# Nanobody changes against 4-oxalocrotonate tautomerase

The target is the enzyme 4-oxalocrotonate tautomerase from Oceanospirillaceae. The site is largely helical, with hydrophobic residues such as Leu24, Leu87 and Val91 among charged ones such as Glu27, Arg31, Glu79 and Asp90.

Target sequence: MPVVIFTLPEGMADADGCRQLTQLACEAFARVMDAPSERIRAYVTQTGPHAAWTGGGLNNAAFYQFFVLNDRSSEIVAELHKTFCALLEDVIQADKSQIRGVCQRVHPDDWGIAGLAASSVRKAELSSRNCR

Starting nanobody: QVQLQESGGGLVQAGGSLRLSCAASGTKFALIIGGWYRQAPGKEREFVATININGNTKYADSVKGRFTISRDNAKNTVYLQMNSLKPEDTAVYYCAVRVWLRTYRFTRADYWGQGTQVTVSS

In silico complex, binder last:
Amino acid sequence: MPVVIFTLPEGMADADGCRQLTQLACEAFARVMDAPSERIRAYVTQTGPHAAWTGGGLNNAAFYQFFVLNDRSSEIVAELHKTFCALLEDVIQADKSQIRGVCQRVHPDDWGIAGLAASSVRKAELSSRNCR
Amino acid sequence: QVQLQESGGGLVQAGGSLRLSCAASGTKFALIIGGWYRQAPGKEREFVATININGNTKYADSVKGRFTISRDNAKNTVYLQMNSLKPEDTAVYYCAVRVWLRTYRFTRADYWGQGTQVTVSS
Repeated sequence: MPVVIFTLPEGMADADGCRQLTQLACEAFARVMDAPSERIRAYVTQTGPHAAWTGGGLNNAAFYQFFVLNDRSSEIVAELHKTFCALLEDVIQADKSQIRGVCQRVHPDDWGIAGLAASSVRKAELSSRNCR
Repeated sequence: QVQLQESGGGLVQAGGSLRLSCAASGTKFALIIGGWYRQAPGKEREFVATININGNTKYADSVKGRFTISRDNAKNTVYLQMNSLKPEDTAVYYCAVRVWLRTYRFTRADYWGQGTQVTVSS
């Protein structure tokens, strides 16, 4: 269920950079979440060369969005922010000062798994986490 | 843990060449950034070159065009080819790596080699 999307200006990463970023992001996400790796999705999308602007300059800002179910602790979310920022900096040499990202917490009713809500598919697992 | 083994230093005449090697070993890590730094007697440690996992490089201005950093990902080894050496290049050269450890949490760590002496005689 966890998903991360990296939005990068064109030219910030080549095909190898995108592959390494998404592979390492999946591995790191799974470990931080203590989740099976097959549940993780990582994507790169790229903007065109004229479709991104920052206050510090053209086309040098990396952005990430990640989605988790809404019962994950703020400590886990803080670790994910650090992790994705560090991966962008280390793997594709993104300018750390320009990296921004958001965490979107999702209610289990609003997360689809093979056409069914996570509240249905993961019922026992989610009940166990909420009782703790 | 990660251990670094540096090699390739020594004495060379001005205009000569040396190749430094830095092999990283240990369990459960990804080598993301490799690099070389140097420290001459009485001076602070200074940046020489880095290479990241996808092959992108950075060089100090003083070595551009003379030094080439490279890596062998299968061997977790970083190399510094130093050509057209000058007496000013005399220093202890330190390998430095940034790794991501495959522990319970996937965590970033930096490791430094013990240093290898490079001496360029005039």

All structures and all effects on binding are computed, not measured. Numbering runs sequentially along each chain rather than following an antibody scheme. Every change is in the nanobody, and each mutant is made from and compared with the working design, the best so far.

1. What does R108Y do in CDR3? It is predicted to bind much worse. Nanobody Arg108 rests against target Ala86 and forms salt bridges with Glu89 and Asp90. The mutant cannot be placed reliably, but losing the positive charge beside these acids is a likely cause.

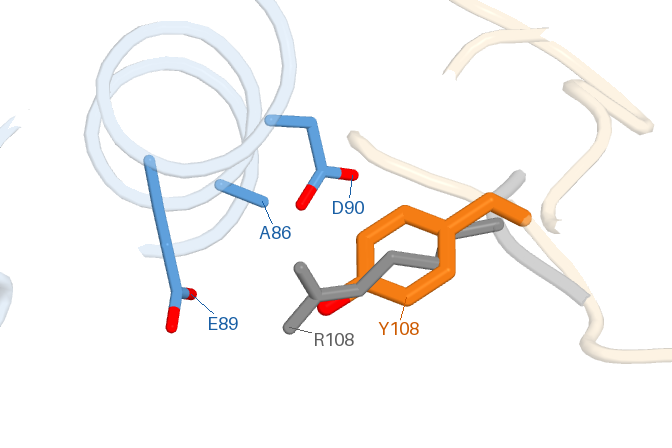
R108Y overlaid on the earlier pose near target Ala86, Glu89 and Asp90, with the old side chain gray, the new one orange and target residues blue. Dashes in these pictures mark polar contacts in a single prediction; the description keeps to bonds found in a majority of the models.

2. How does I53H+R105Y+R108Y fare? Computed binding goes down sharply. In the working design, CDR2's Ile53 lies against target Gln20, and CDR3's Arg105 pairs with target Glu79. The mutant's pose is uncertain, and since R108Y alone causes a large predicted loss, the other changes cannot be judged.

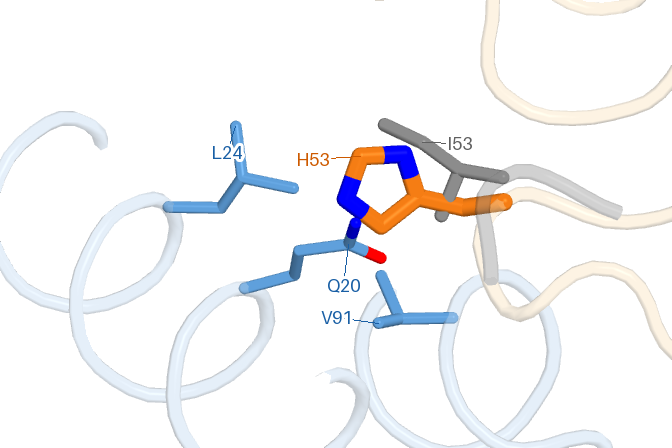
I53H overlaid on the earlier pose, with target Gln20, Leu24 and Val91.

3. What follows from N56I+F106L? The pair is predicted to impair binding. Nanobody Asn56 only grazes target Gln93, whereas Phe106 in CDR3 covers target Leu24, Glu27, Ala28 and Arg31. Leucine may fill that space less well, but no dependable pose emerges and neither change is tested alone.

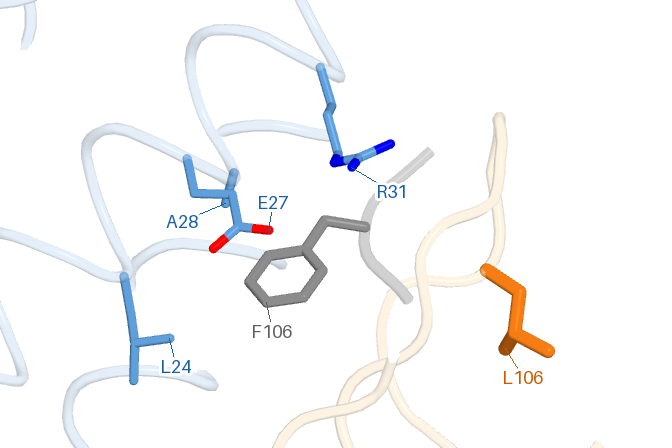
F106L overlaid on the earlier pose, with target Leu24, Glu27, Ala28 and Arg31.

4. What is the effect of R105Y+F106P? It is predicted to destabilize the complex. Tyrosine lacks the charge that pairs with target Glu79, and proline replaces a broad ring while constraining the nanobody's backbone. Either could matter, and the new contacts are uncertain.

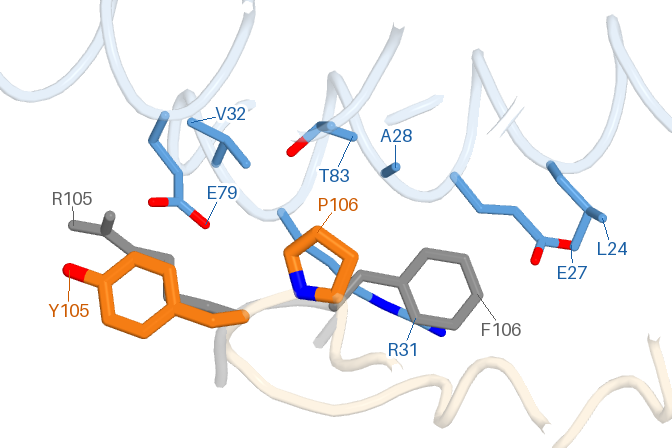
F106P and R105Y, with target Leu24, Glu27, Ala28, Arg31 and Glu79.

5. What happens with N52Q in CDR2? The mutant is predicted to bind worse. Nanobody Asn52 hydrogen-bonds to the backbone of target Val91. Glutamine carries the same amide one carbon farther out and may overshoot, although there is no trustworthy pose to confirm this.

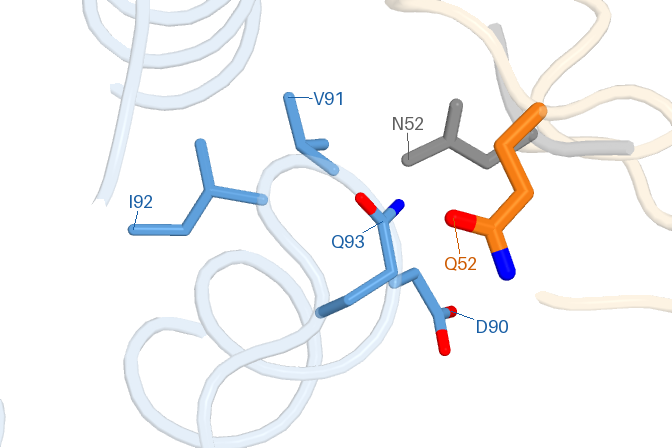
N52Q, with target Asp90, Val91, Ile92 and Gln93.

6. How does F106Y compare? It is predicted to be damaging. Tyrosine keeps the ring but adds a hydroxyl, which may lack room or a partner near target Leu24 and Ala28. The mutant's position on the target is unresolved, so this remains an inference.

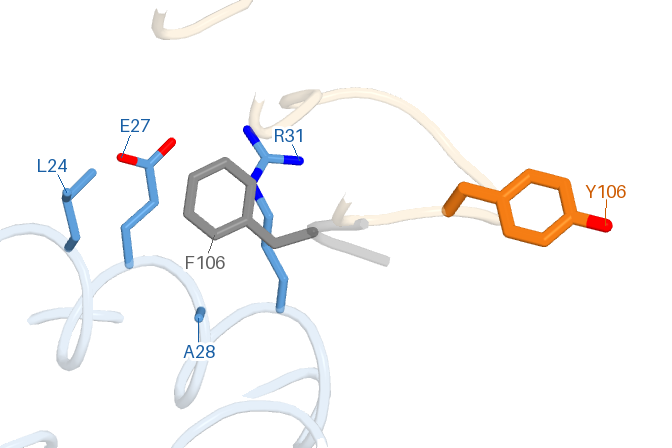
F106Y overlaid on the earlier pose, with target Leu24, Glu27, Ala28 and Arg31.

7. And F106N? Computed binding goes down, with no reliable pose. Small, polar asparagine probably cannot replace the ring's hydrophobic contact with the target helix. Together with the tyrosine result, this suggests that the position suits a broad, nonpolar side chain.

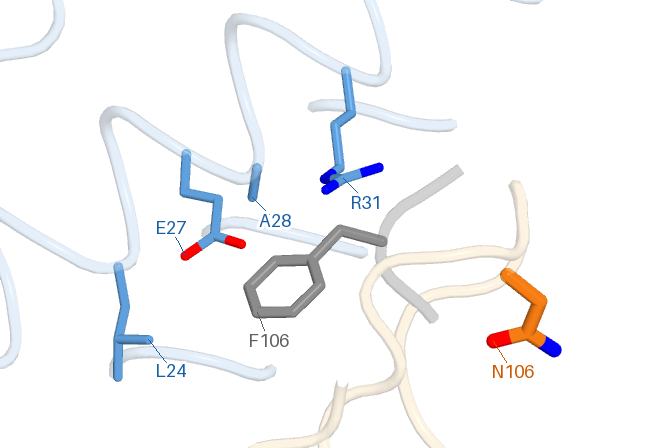
F106N overlaid on the earlier pose, with target Leu24, Glu27, Ala28 and Arg31.

8. What does R102T+R105Q+F106L do to the complex? It is predicted to destabilize it severely. Nanobody Arg102 and Arg105 form salt bridges with target Glu27 and Glu79, respectively, which neutral replacements cannot reproduce. The ring at 106 goes too, and without a credible pose the loss cannot be apportioned.

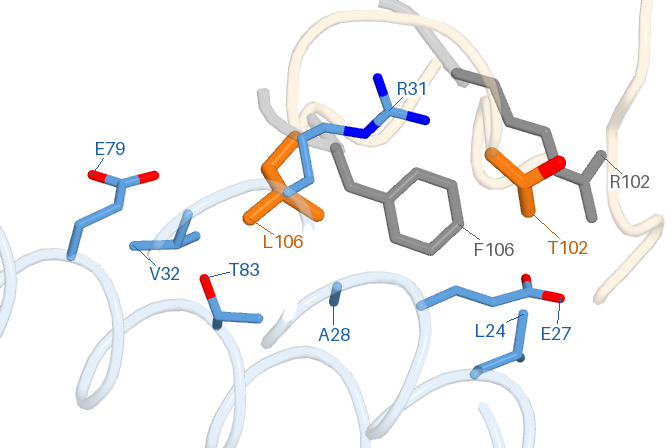
F106L and R102T, with target Leu24, Glu27, Ala28 and Arg31.

9. Where does I53G+R98S+F106L lead? The mutant is predicted to bind far worse. Glycine has no side chain to meet target Gln20, serine cannot keep the salt bridge from CDR3's Arg98 to target Asp90, and leucine again replaces the ring. All three could contribute, though the pose is uncertain.

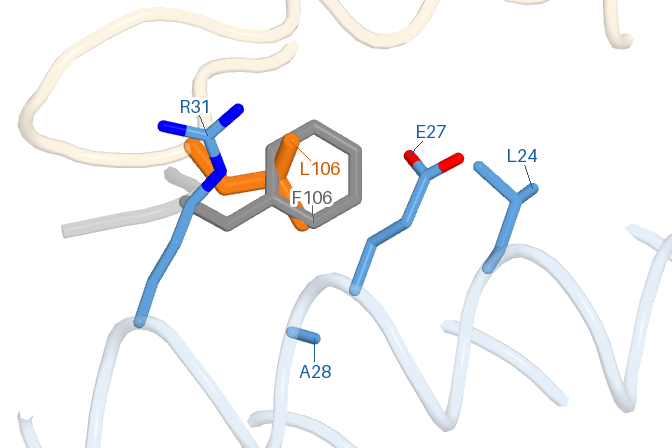
F106L, with target Leu24, Glu27, Ala28 and Arg31.

10. What comes of T103N+Y104W in CDR3? The pair is predicted to improve binding, and this mutant becomes the working design. Nanobody Asn103 keeps threonine's backbone hydrogen bond to target Arg31. Trp104 brushes target Arg31, as tyrosine did, and now also Val32. These small differences do not clearly explain the gain.

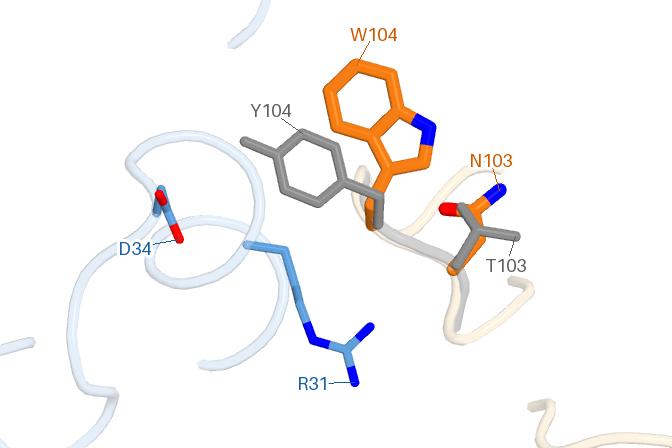
T103N and Y104W, with target Arg31 and Asp34.

11. How does W104Y+F106W+R108N perform? It is predicted to be highly damaging. It gives up the newly added tryptophan, enlarges the ring at 106 and removes the charge facing target Glu89 and Asp90. That lost charge echoes R108Y, but the pose is unreliable and no single cause is isolated.

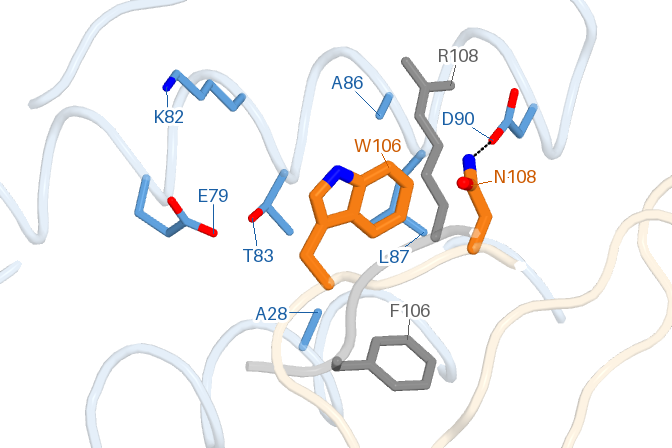
F106W and R108N, with target Ala28, Thr83, Ala86, Leu87 and Asp90.

12. What does K58L do in CDR2? Computed binding goes down. Nanobody Lys58 grazes target Gln93, while leucine makes no lasting contact. Elsewhere, nanobody Ile33 loses its contact with target Asp90, while Trp100 settles against that residue and Asn54 against target Asp16. These mixed shifts offer no clear explanation.

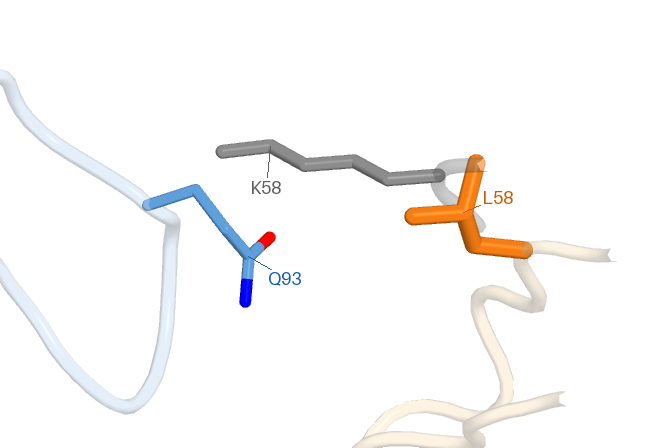
K58L, with target Gln93.

13. What is the result of A30V+K58N+W100F? The mutant is predicted to bind better and becomes the working design. In CDR1, Val30 sits against target Leu24, which alanine hardly reached, plausibly adding hydrophobic contact. Nanobody Asn58 has no steady partner. In CDR3, Phe100 stays against target Ala86 and Leu87, but lacks tryptophan's contact with Thr83 and hydrogen bond to Asp90. Nanobody Trp104 gains a backbone-to-backbone hydrogen bond with target Val32, while Asn52 loses its bond to target Val91. No one change can be credited.

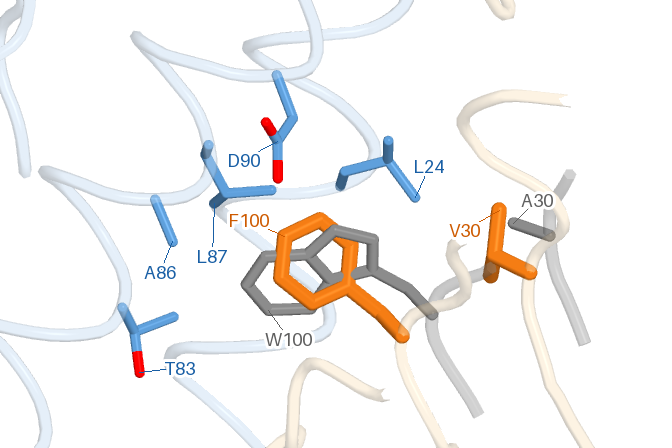
W100F and A30V, with target Leu24, Thr83, Ala86, Leu87 and Asp90.

14. What about N54A in CDR2? It is predicted to be advantageous and is carried into the working design. Nanobody Asn54 hydrogen-bonded to the backbone of target Val91, whereas alanine only skims Asp16, Gly17, Gln20 and Val91. However, nanobody Asn52 now bonds to the backbones of target Asp90 and Val91, and Ile53 reaches target Leu24, though Phe106 loses a contact with target Thr83. The small, nonpolar side chain may let its neighbors settle better.

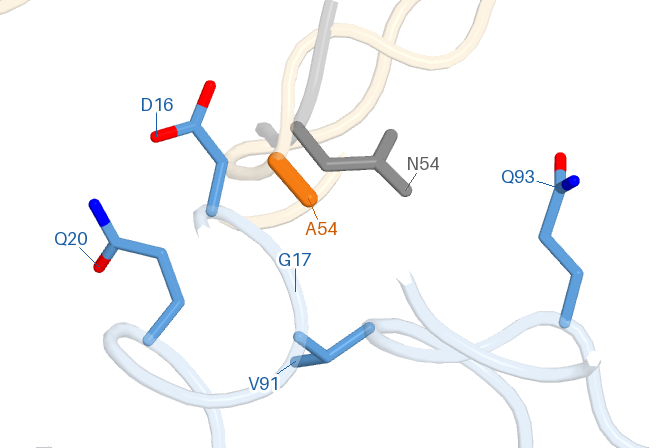
N54A, with target Asp16, Gly17, Gln20, Val91 and Gln93.

15. How does A54S+N103T turn out? It is predicted to impair binding greatly. Nanobody Ser54 hydrogen-bonds to the backbone of target Val91, and Thr103 grazes target Arg31 as asparagine did. Meanwhile, nanobody Ile53 leaves target Leu24, and Asn58 loses a hydrogen bond it had formed with target Gln93. As with Asn54, a direct bond from this position may cost neighboring contacts, but N103T could share the blame.

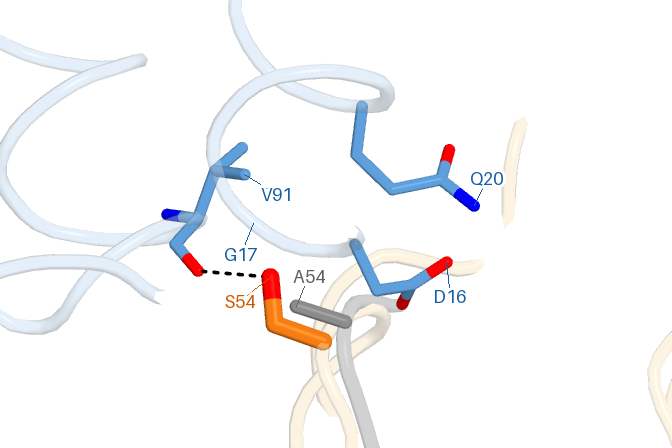
A54S, with target Asp16, Gly17, Gln20 and Val91.

16. What happens with I33R+R108H? Computed binding falls steeply. CDR1's Ile33 lies against target Asp90, where a long arginine may not fit despite its complementary charge. At 108, histidine is shorter and mostly neutral, so it probably cannot keep the salt bridges. The pose is too uncertain to test either idea.

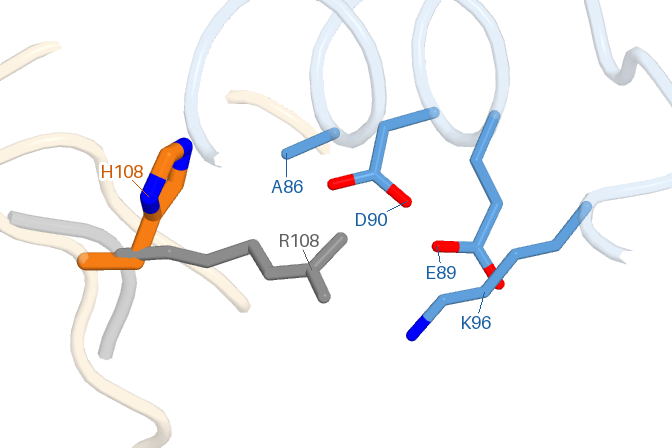
R108H overlaid on the earlier pose, with target Ala86, Glu89, Asp90 and Lys96.

17. What does R98K+F106R do? It is predicted to destabilize the complex greatly. Lysine keeps the charge facing target Asp90 but has a different reach and bonding geometry. Arginine at 106 would put a charge where the ring meets target Ala28 and the positive Arg31. No reliable pose emerges, and either change could be responsible.

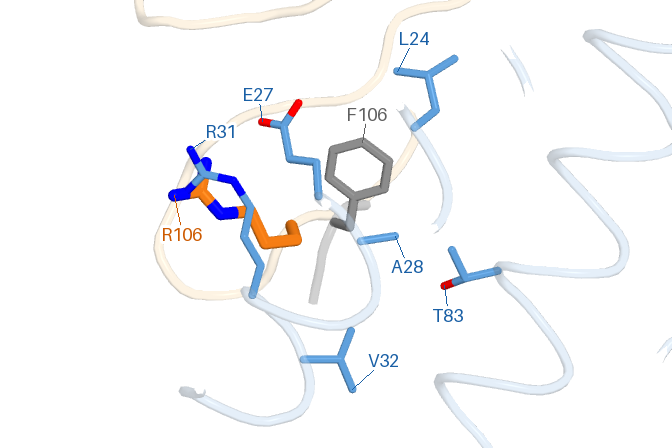
F106R overlaid on the earlier pose, with target Leu24, Glu27, Ala28 and Arg31.

The best design overall is mutant 14, carrying A30V+N54A+K58N+W100F+T103N+Y104W. It is predicted to bind far better than the starting nanobody, and its interface is modelled with confidence.

Final nanobody: QVQLQESGGGLVQAGGSLRLSCAASGTKFVLIIGGWYRQAPGKEREFVATINIAGNTNYADSVKGRFTISRDNAKNTVYLQMNSLKPEDTAVYYCAVRVFLRNWRFTRADYWGQGTQVTVSS

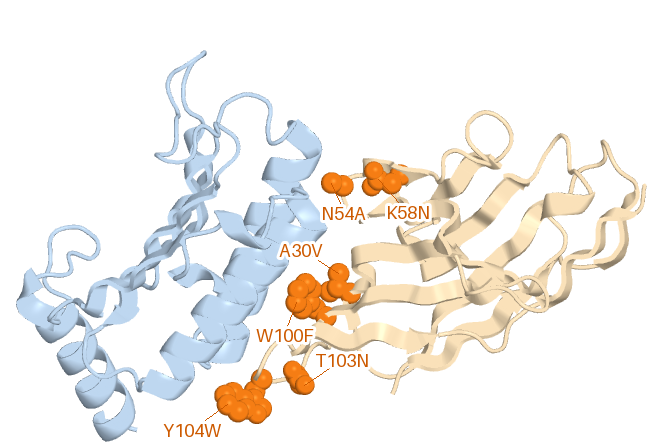
The whole final complex, with the target pale blue, the nanobody pale orange and side chains that differ from the start as orange spheres.

The predictions favor a nanobody that meets this target's acids with arginines: Arg98 at target Asp90, Arg102 at Glu27, Arg105 at Glu75 and Glu79, and Arg108 at Glu89 and Asp90. Every mutant replacing one is predicted to bind worse, though only Arg108 is tested alone.

They also favor nonpolar contacts, with nanobody Phe106 against target Glu27, Ala28 and Arg31, Phe100 on Ala86 and Leu87, and Val30 and Ile53 on Leu24. In CDR2, they prefer Asn52 for bonding to the target backbone, beside a small, nonpolar Ala54. Nanobody Asn58, Asn103 and Trp104 are retained, but like Val30 and Phe100 they are supported only in combination. The predictions argue against removing the arginine charges, making position 106 polar, lengthening Asn52, placing leucine at 58, or pursuing a hydrogen bond from position 54 at its neighbors' expense.